The target is ribosome-binding factor A from Cyanophyceae: MATTRRVARVAELIKREVSNMLLKDIKDDRVGMGMVSVTDAELSGDLQHVKIFVSIYGTEEARAQTMEALASATGFIKREVGQRLSLRRVPEVVFHEDRSFERGVKVLSLINQLSREREERESTAEEKESNSSD

The starting binder is an antibody Fv: VH: QVQLVQSGAEVKKPGASVKVSCKASGYTFTSSAIHWVRQAPGQGLEWMGYIYPHGDTAKYNEKFKGKATMTSDTSASTAYMELSSLRSDDTAVYYCARPLNRGNQLFGYWGQGTTVTVSS VL: DIVMTQSPSTLSASVGDRVTITCKASQYIGKNLAWYQQKPGKAPKLLISDASILQSGVPSRFSGSGSGTEFTLTISSLQPDDFATYFCQQVLSSLVTFGQGTKLEIK

Backbone model:
């Protein structure tokens, strides 16, 4: 088992290499349908399993096609990671869609909606007070 | 809202095959993979693999390669799992499941399960 | 493979008890752990993600903790609806694995 520091270091190297591959080397049209960013990588203690988080900009259909393309390309990505990092044993790769940006947007949208609803109640109260000034 | 509805229970003899269906509704079928999980009587949960409906990309637990075949029919919003060369130890409840978010393996949506019984 | 080992296999408890179920991963998985509840004849239900994040609609008496290799599910005051089998699941590797389950029984 590798130390926690080694696990984190190797995970960061994998993150950088996969980011470069997605920008430059993958020629599957489904990967190119949306903008893809690697946002994180998490590696197991034996260095044999890596979970790679990706953020995808695009329609829900483009995101789905991109995730399917990434799933079908894991063998290629694993091999390239091994070659570029000179790893004797290369981790198995799984991709996870990072939707944390969308969660942040949903929270901001709710805050804005509640703020509008408060303003509308205050405006309606002011309008009602004005109309009832006999 | 999301629903996964599976085909009914099956009783089969050793050597036969069975094809279990999982009809999805309440979401865009091609937006997420469908996973298959089995549970033998009195036992725990065992992941079998998944199928991405768009492009029919499947990934299998090595234990089930050659035993299970996962496919989909996007026009019917239905995923399938076929088990071949059935043996008595293939007796189990088979679940289809969908992740909460595509690409992760947090199964928030499950079918009701399909009991497959293999007996002579 | 990442092996998930639960303890105990069976737990007897009374309504109102505080119960703790443990799950140990065979190697470091960070917080990549989920908990499920399964009642007889039903599909599993996801309770907790990321070791400690309660899913929508799950009662607050459920909580999860841990990281790395050791994790716990705690029910602070057991209710009749909580008698079920509980499974942990690692979500780090491409090969999904579950713990063997812990059956929580009355008394």
């Amino acid at each position: 088992m590798a130390t926690t520091r080694r696990v984190a270091r190797v995970a960061e190297l994998i993150k950088r290499e996969v980011s470069n591959m997605l920008l430059k080397d993958i020629k599957d049209d489904r990967v190119g349908m949306g903008m893809v960013s690697v946002t994180d990588a998490e590696l197991s203690g034996d260095l044999q399993h890596v979970k790679i988080f990706v953020s995808i900009y695009g329609t829900e259909e483009a995101r789905a096609q991109t995730m399917e393309a990434l799933a079908s390309a894991t063998g290629f990505i694993k091999r390239e990671v091994g070659q570029r990092l000179s790893l004797r044993r290369v981790p198995e790769v799984v991709f996870h869609e990072d939707r944390s940006f969308e969660r942040g947007v949903k929270v901001l949208s709710l805050i804005n909606q509640l703020s509008r609803e408060r303003e509308e109640r205050e405006s309606t109260a002011e309008e009602k007070e004005s109309n009832s000034s006999d | 809202q999301v629903q996964l509805v599976q085909s009914g229970a099956e009783v089969k003899k050793p050597g036969a095959s069975v094809k279990v269906s999982c009809k999805a509704s309440g979401y865009t079928f091609t937006s997420s993979a469908i996973h298959w999980v089995r549970q033998a009587p009195g036992q725990g949960l065992e992941w079998m693999g998944y199928i991405y409906p768009h492009g029919d990309t499947a990934k299998y637990n090595e234990k089930f390669k050659g035993k299970a075949t996962m496919t989909s029919d996007t026009s019917a919003s239905t995923a399938y799992m076929e088990l071949s060369s059935l043996r008595s130890d293939d007796t189990a409840v088979y679940y289809c499941a969908r992740p909460l978010n595509r690409g992760n393996q947090l199964f928030g949506y499950w079918g009701q399960g399909t009991t497959v019984t293999v007996s002579s | 493979d990442i092996v998930m080992t639960q303890s105990p296999s069976t737990l007897s408890a009374s309504v109102g008890d505080r119960v703790t179920i443990t799950c140990k991963a065979s190697q470091y998985i960070g917080k990549n752990l989920a908990w499920y509840q399964q009642k007889p004849g039903k599909a599993p239900k996801l309770l907790i993600s990321d070791a400690s994040i309660l899913q929508s609609g799950v009662p607050s008496r459920f909580s999860g903790s841990g990281s790395g290799t050791e994790f716990t599910l705690t029910i602070s005051s057991l209710q009749p609806d909580d008698f079920a089998t509980y499974f942990c699941q690692q979500v780090l590797s491409s090969l999904v694995t579950f713990g063997q389950g812990t059956k929580l029984e009355i008394k």

The site spans a helix and a neighboring sheet. VH faces the target's helix, where Glu60 and Glu68 sit among Ala64, Met67 and Ala71, and reaches its strand residues His96 and Glu97. VL meets a polar patch formed by the target's Glu42, His49 and Lys51, along with the loop from Ser44 to Asp46.

Binder residues are labeled VH or VL and numbered sequentially along each chain. Every structure and every effect on binding here is computed rather than measured. Each step is compared with the baseline, the best design so far.

Step 1 pairs VH Y50F with VL S93F, and predicted binding is far worse. VH Tyr50 grazes the target's Ala71, while VL Ser93 rests against its His49. The variant has no reliable pose. Both edits remove a hydroxyl and one adds a bulky ring, but their effects cannot be separated.

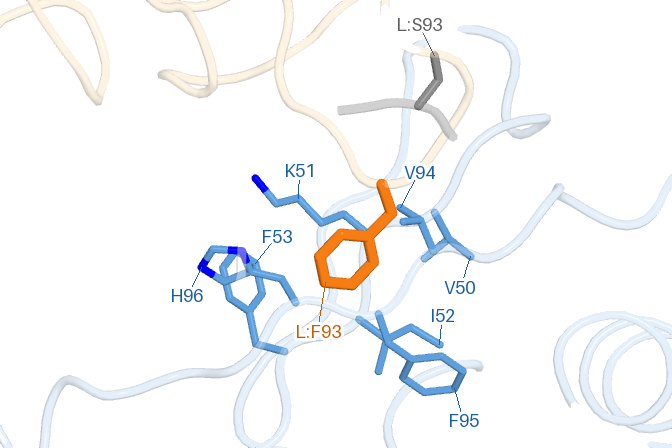
VL S93F overlaid on the baseline pose, with the old side chain gray, the new one orange, and target residues including Lys51, Phe53 and Val94 blue. Throughout, dashed lines are the polar contacts of just the one model drawn; the text counts only contacts that most of the models share.

Step 2 builds VH R102W, which is predicted to be a much weaker binder. In CDR-H3, the arginine forms salt bridges with the target's Glu60 and Glu97 and lies against Arg63, Ala64 and Met67. With tryptophan, the complex cannot be modeled confidently. Its rigid double ring may fit poorly where a flexible chain can bend.

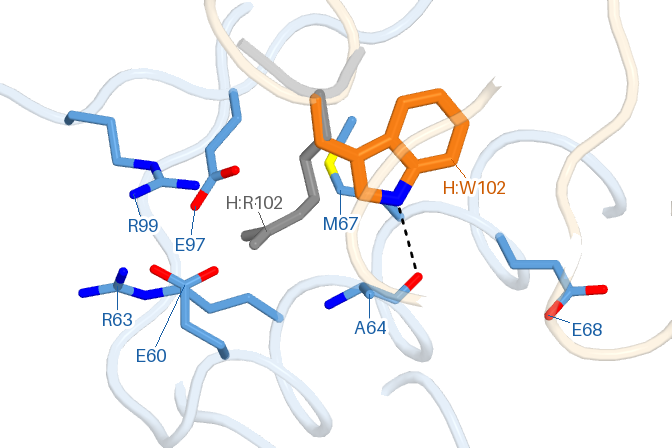
VH R102W among target residues Glu60, Met67, Glu97 and Arg99.

With VL N32M in step 3, the Fv is expected to bind far less readily. This CDR-L1 asparagine hydrogen-bonds to both Glu42 and Lys51 on the target, as its amide can donate and accept at once. Methionine cannot do that double duty, which may be why no convincing pose emerges.

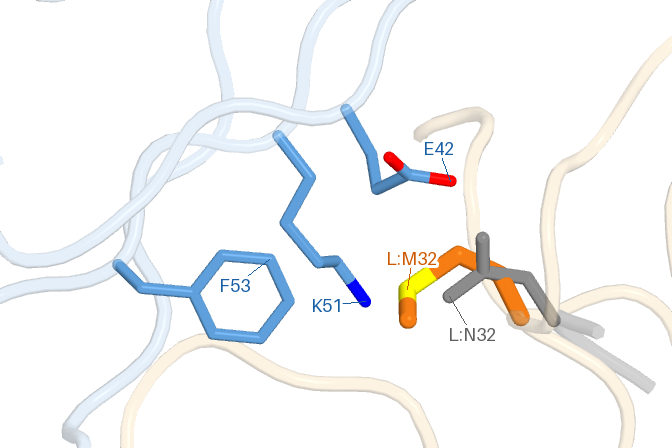
VL N32M beside target Glu42, Lys51 and Phe53.

If VL N32Y is introduced, as in step 4, modeled binding weakens sharply. Tyrosine can hydrogen-bond, but its hydroxyl sits much farther from the backbone, probably too far to replace the amide at the target's Glu42 and Lys51. The Fv's placement becomes uncertain.

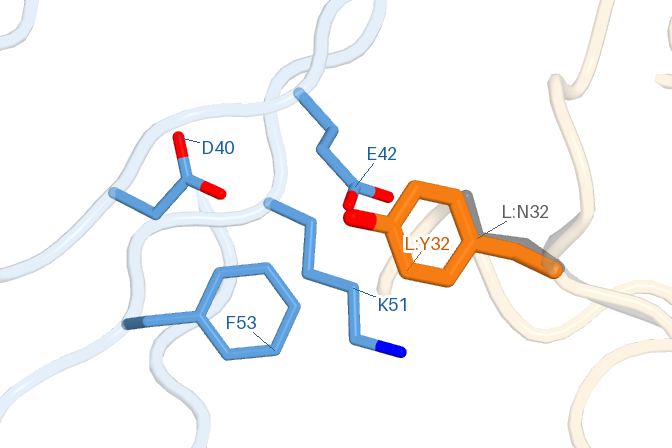
VL N32Y laid onto the baseline pose near target Asp40, Glu42, Lys51 and Phe53.

Make VH R102T in step 5, and predicted binding goes up. Threonine keeps the contact with target Met67 but gives up both salt bridges, and VH Thr57 loses its packing against target Ser72. However, the arginine also puts a positive charge close to the target's Arg99. Relieving that repulsion with a compact residue may outweigh the losses. Tryptophan removes the charge too, so size seems to matter. This variant becomes the baseline.

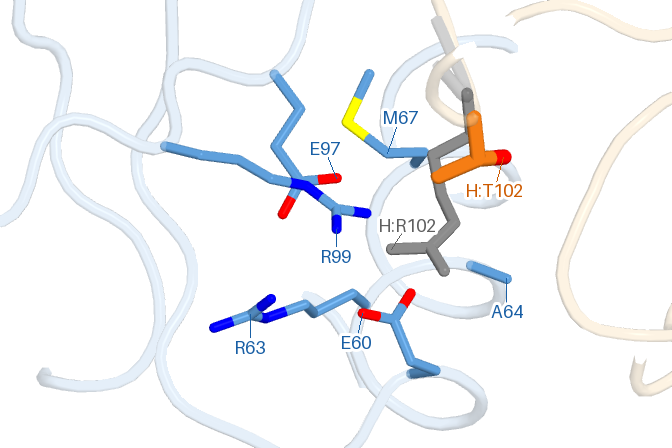
VH R102T with target Glu60, Ala64, Met67, Glu97 and Arg99.

In step 6, VH Y52F together with VH Q105I strongly disfavors computed binding. In the baseline, VH Tyr52 lies against the target's Met67 and Glu68, and VH Gln105 against its His96. Each edit strips a polar group from the interface, but with no dependable pose, neither can be singled out.

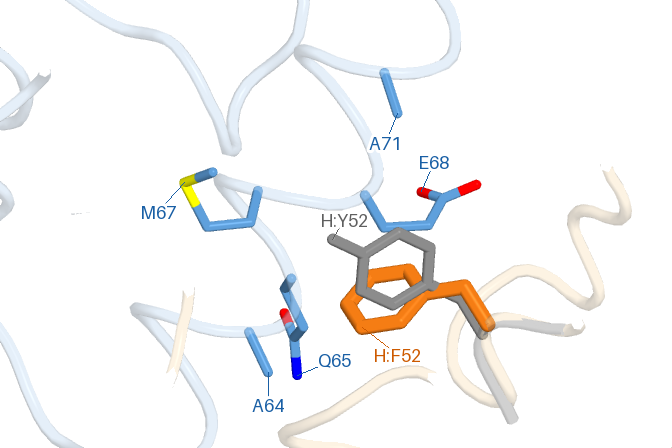
VH Y52F overlaid on the baseline pose by target Met67, Glu68 and Ala71.

Step 7 combines VH G103R and VL S93I, and its predicted binding is judged far worse. VH Gly103 skims the target's Met67 and its strand from Phe95 to Glu97, while VL Ser93 meets target His49. Either larger side chain could crowd the interface, though there is no trustworthy structure to show it.

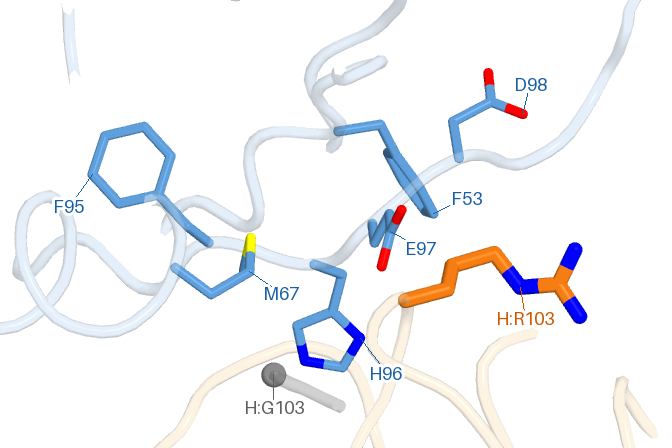
VH G103R placed on the baseline pose near target Met67, Phe95, His96 and Glu97.

The VH T57Y variant of step 8 is predicted to be neither stronger nor weaker. In CDR-H2, threonine touches and hydrogen-bonds to target Glu68. Tyrosine loses that bond but spreads across Glu68, Ala71 and Ser72, apparently an even trade. The baseline keeps threonine.

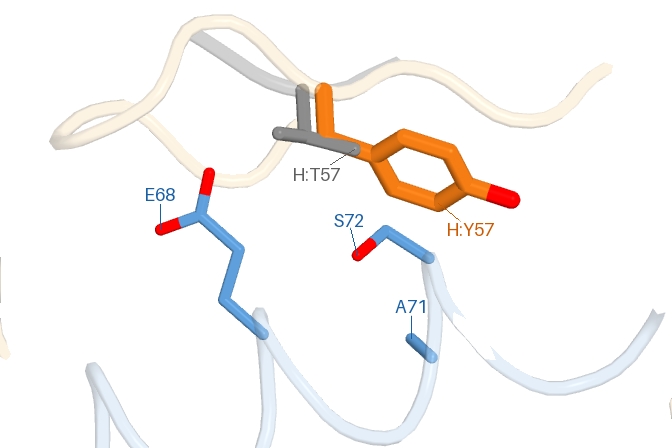
VH T57Y alongside target Glu68, Ala71 and Ser72.

Carrying VL Y28V and VL L92H in step 9, the Fv is expected to bind much less readily. VL Tyr28 contacts the target's Thr4 and Val7 and shares a backbone hydrogen bond with its Gly45. VL Leu92 nestles against target Glu42, Ser44 and Lys51. The variant finds no clear pose, perhaps because valine has less reach or histidine disturbs the charged patch.

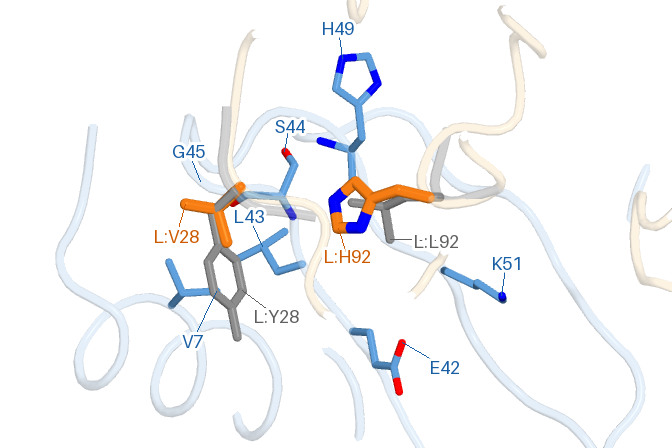
VL Y28V and VL L92H overlaid on the baseline pose with target Val7, Glu42, Gly45 and Lys51.

If VH S31I and VL N32R are introduced in step 10, modeled binding weakens greatly. VH Ser31 sits against target Glu60, where isoleucine would put a greasy group beside a charge. Arginine at VL 32 might pair with target Glu42 but repel Lys51. Both ideas are tentative, since the pose is unresolved.

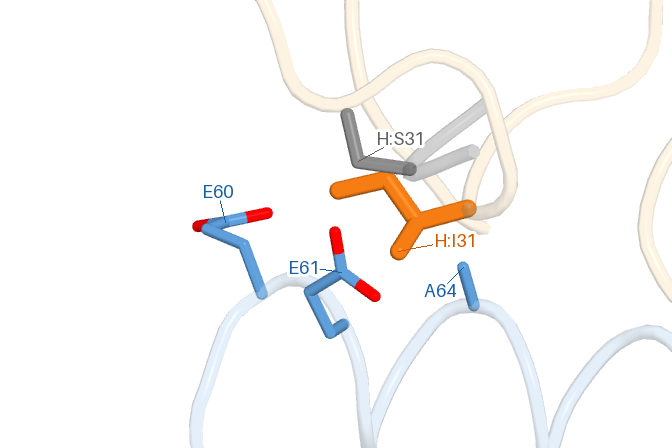
VH S31I laid onto the baseline pose beside target Glu60, Glu61 and Ala64.

Make VH D56G and VH Q105T in step 11, and predicted binding goes up substantially. VH Asp56 has no steady target contact, whereas the glycine hydrogen-bonds through its backbone to target Glu68. Removing a nearby negative charge and freeing the backbone may help CDR-H2 settle around that glutamate. VH Thr105 only brushes target His96, where glutamine packs more fully. Neither edit is tested alone, and both enter the baseline.

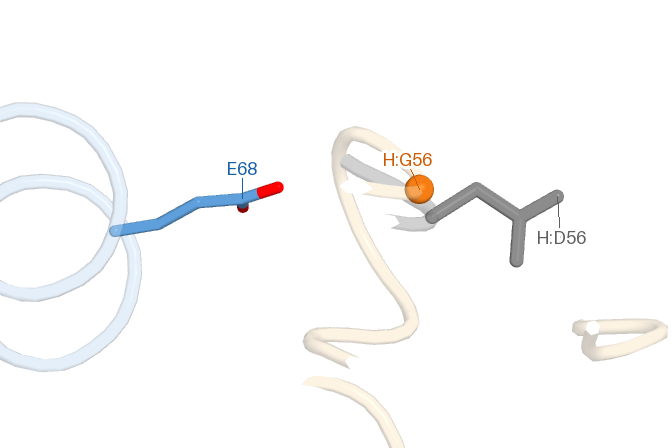
VH D56G next to target Glu68.

In step 12, VL N32T strongly disfavors computed binding. Threonine is small and polar, yet it yields no reliable pose. Its shorter side chain probably cannot span the target's Glu42 and Lys51 as asparagine does.

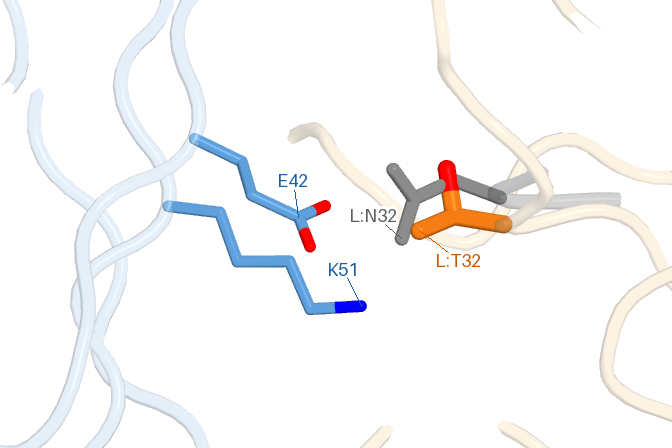
VL N32T overlaid on the baseline pose with target Glu42 and Lys51.

Step 13 tests VH G55N, and predicted binding comes out far worse. This glycine makes another backbone hydrogen bond to target Glu68. A side chain may crowd or reshape the turn, although the variant's geometry is too uncertain to tell.

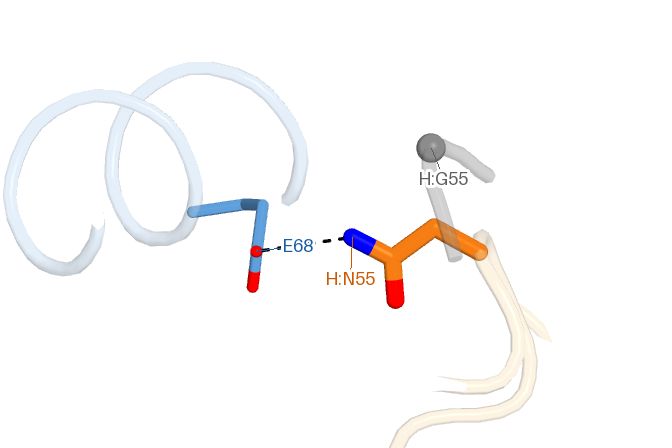
VH G55N near target Glu68.

Step 14 builds VH H54Y, predicted to bind about as strongly as the baseline. Both rings lean on target Gln65, suggesting that either aromatic residue serves here. Histidine stays.

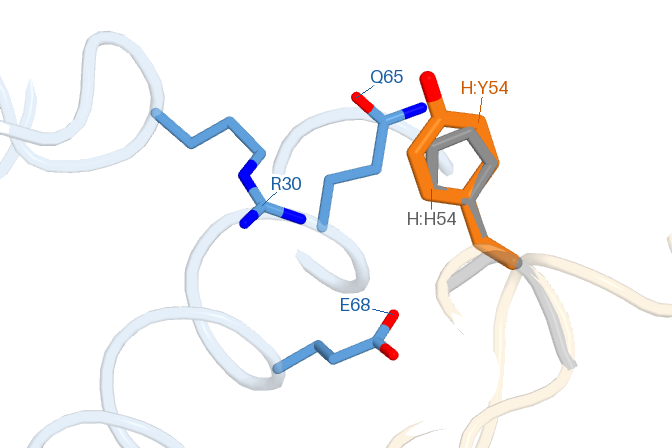
VH H54Y with target Arg30, Gln65 and Glu68.

With VH G103R alone in step 15, the Fv is expected to bind far less readily. Glycine's light contacts with the target's Met67 and Phe95 to Glu97 give way to an unsettled pose. Arginine is thus damaging without any VL edit, plausibly because there is little room between helix and strand.

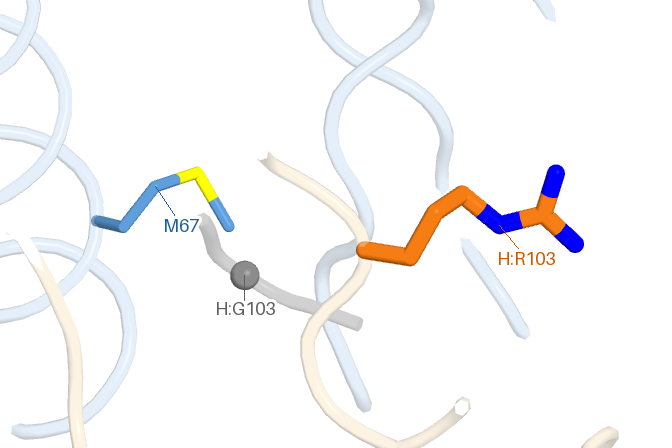
VH G103R placed on the baseline pose beside target Met67.

If VH G56N and VH N101E are introduced in step 16, modeled binding weakens markedly. VH Asn101 only grazes target Arg99, while glutamate packs against it and forms a salt bridge with target Arg103. VH Lys59 also gains a hydrogen bond to the backbone of target Ala71. But VH Asn56 loses glycine's backbone bond to target Glu68, and VH Thr57 loses its bond to target Ser72. Those CDR-H2 losses may outweigh the gains, though the paired edits leave the cause open.

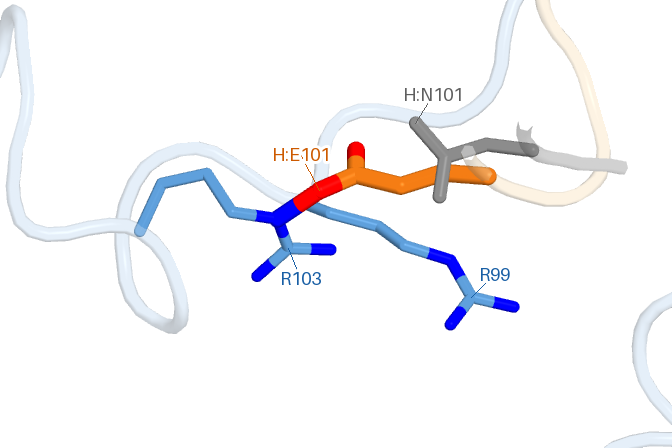
VH N101E with target Arg99 and Arg103.

Make VH S31R and VL S94L in step 17, and predicted binding drops steeply. The two serines rest against target Glu60 and Val94, respectively. Arginine and leucine look like chemical matches for those partners, yet no credible pose results. The contacts do not explain this, though added bulk is a possibility.

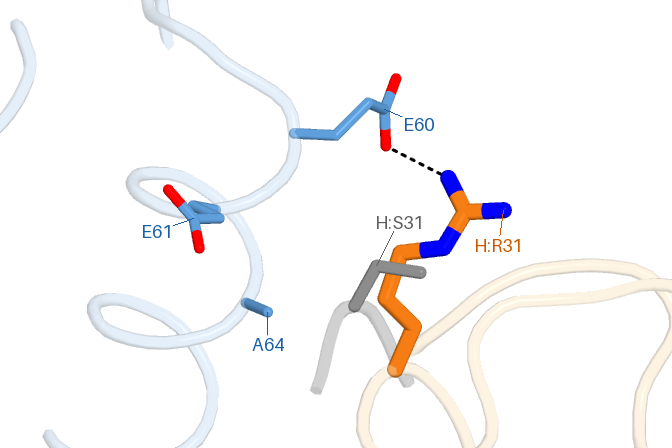
VH S31R near target Glu60, Glu61 and Ala64.

The best design overall comes from step 11 and carries VH D56G, R102T and Q105T: VH: QVQLVQSGAEVKKPGASVKVSCKASGYTFTSSAIHWVRQAPGQGLEWMGYIYPHGGTAKYNEKFKGKATMTSDTSASTAYMELSSLRSDDTAVYYCARPLNTGNTLFGYWGQGTTVTVSS VL: DIVMTQSPSTLSASVGDRVTITCKASQYIGKNLAWYQQKPGKAPKLLISDASILQSGVPSRFSGSGSGTEFTLTISSLQPDDFATYFCQQVLSSLVTFGQGTKLEIK

It is predicted to bind far better than the start, with moderate confidence in the modeled interface.

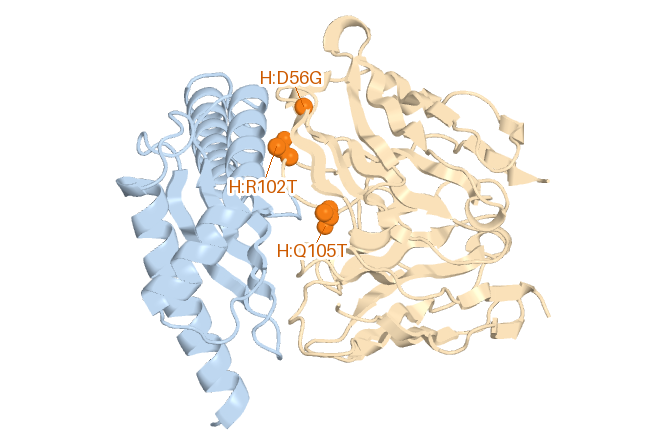
The final complex, with the target pale blue, the binder pale orange, and the side chains that differ from the start as orange spheres.

Against this target, the predictions favor compact VH loops at the helix. VH Gly55, Gly56 and Thr57 offer backbone hydrogen bonds to target Glu68, flanked by VH Tyr52 and either histidine or tyrosine at VH 54. Tyrosine is also tolerated at VH 57. In CDR-H3, they favor a small, neutral threonine at VH 102 against target Ala64 and Met67, with glycine at VH 103.

On the sheet, they favor VL Asn32 bridging target Glu42 and Lys51, where none of the replacements tried holds up. VL Gln27 and Tyr28 hydrogen-bond to the adjacent target loop, while VL Leu92, Ser93 and Ser94 supply packing. The predictions argue against large residues at VH 102 and 103 and against replacing the CDR-H2 glycines, most clearly VH Gly55. Enlarging the contact serines at VH 31, VL 93 and VL 94 also looks unfavorable, although that evidence comes only from paired edits.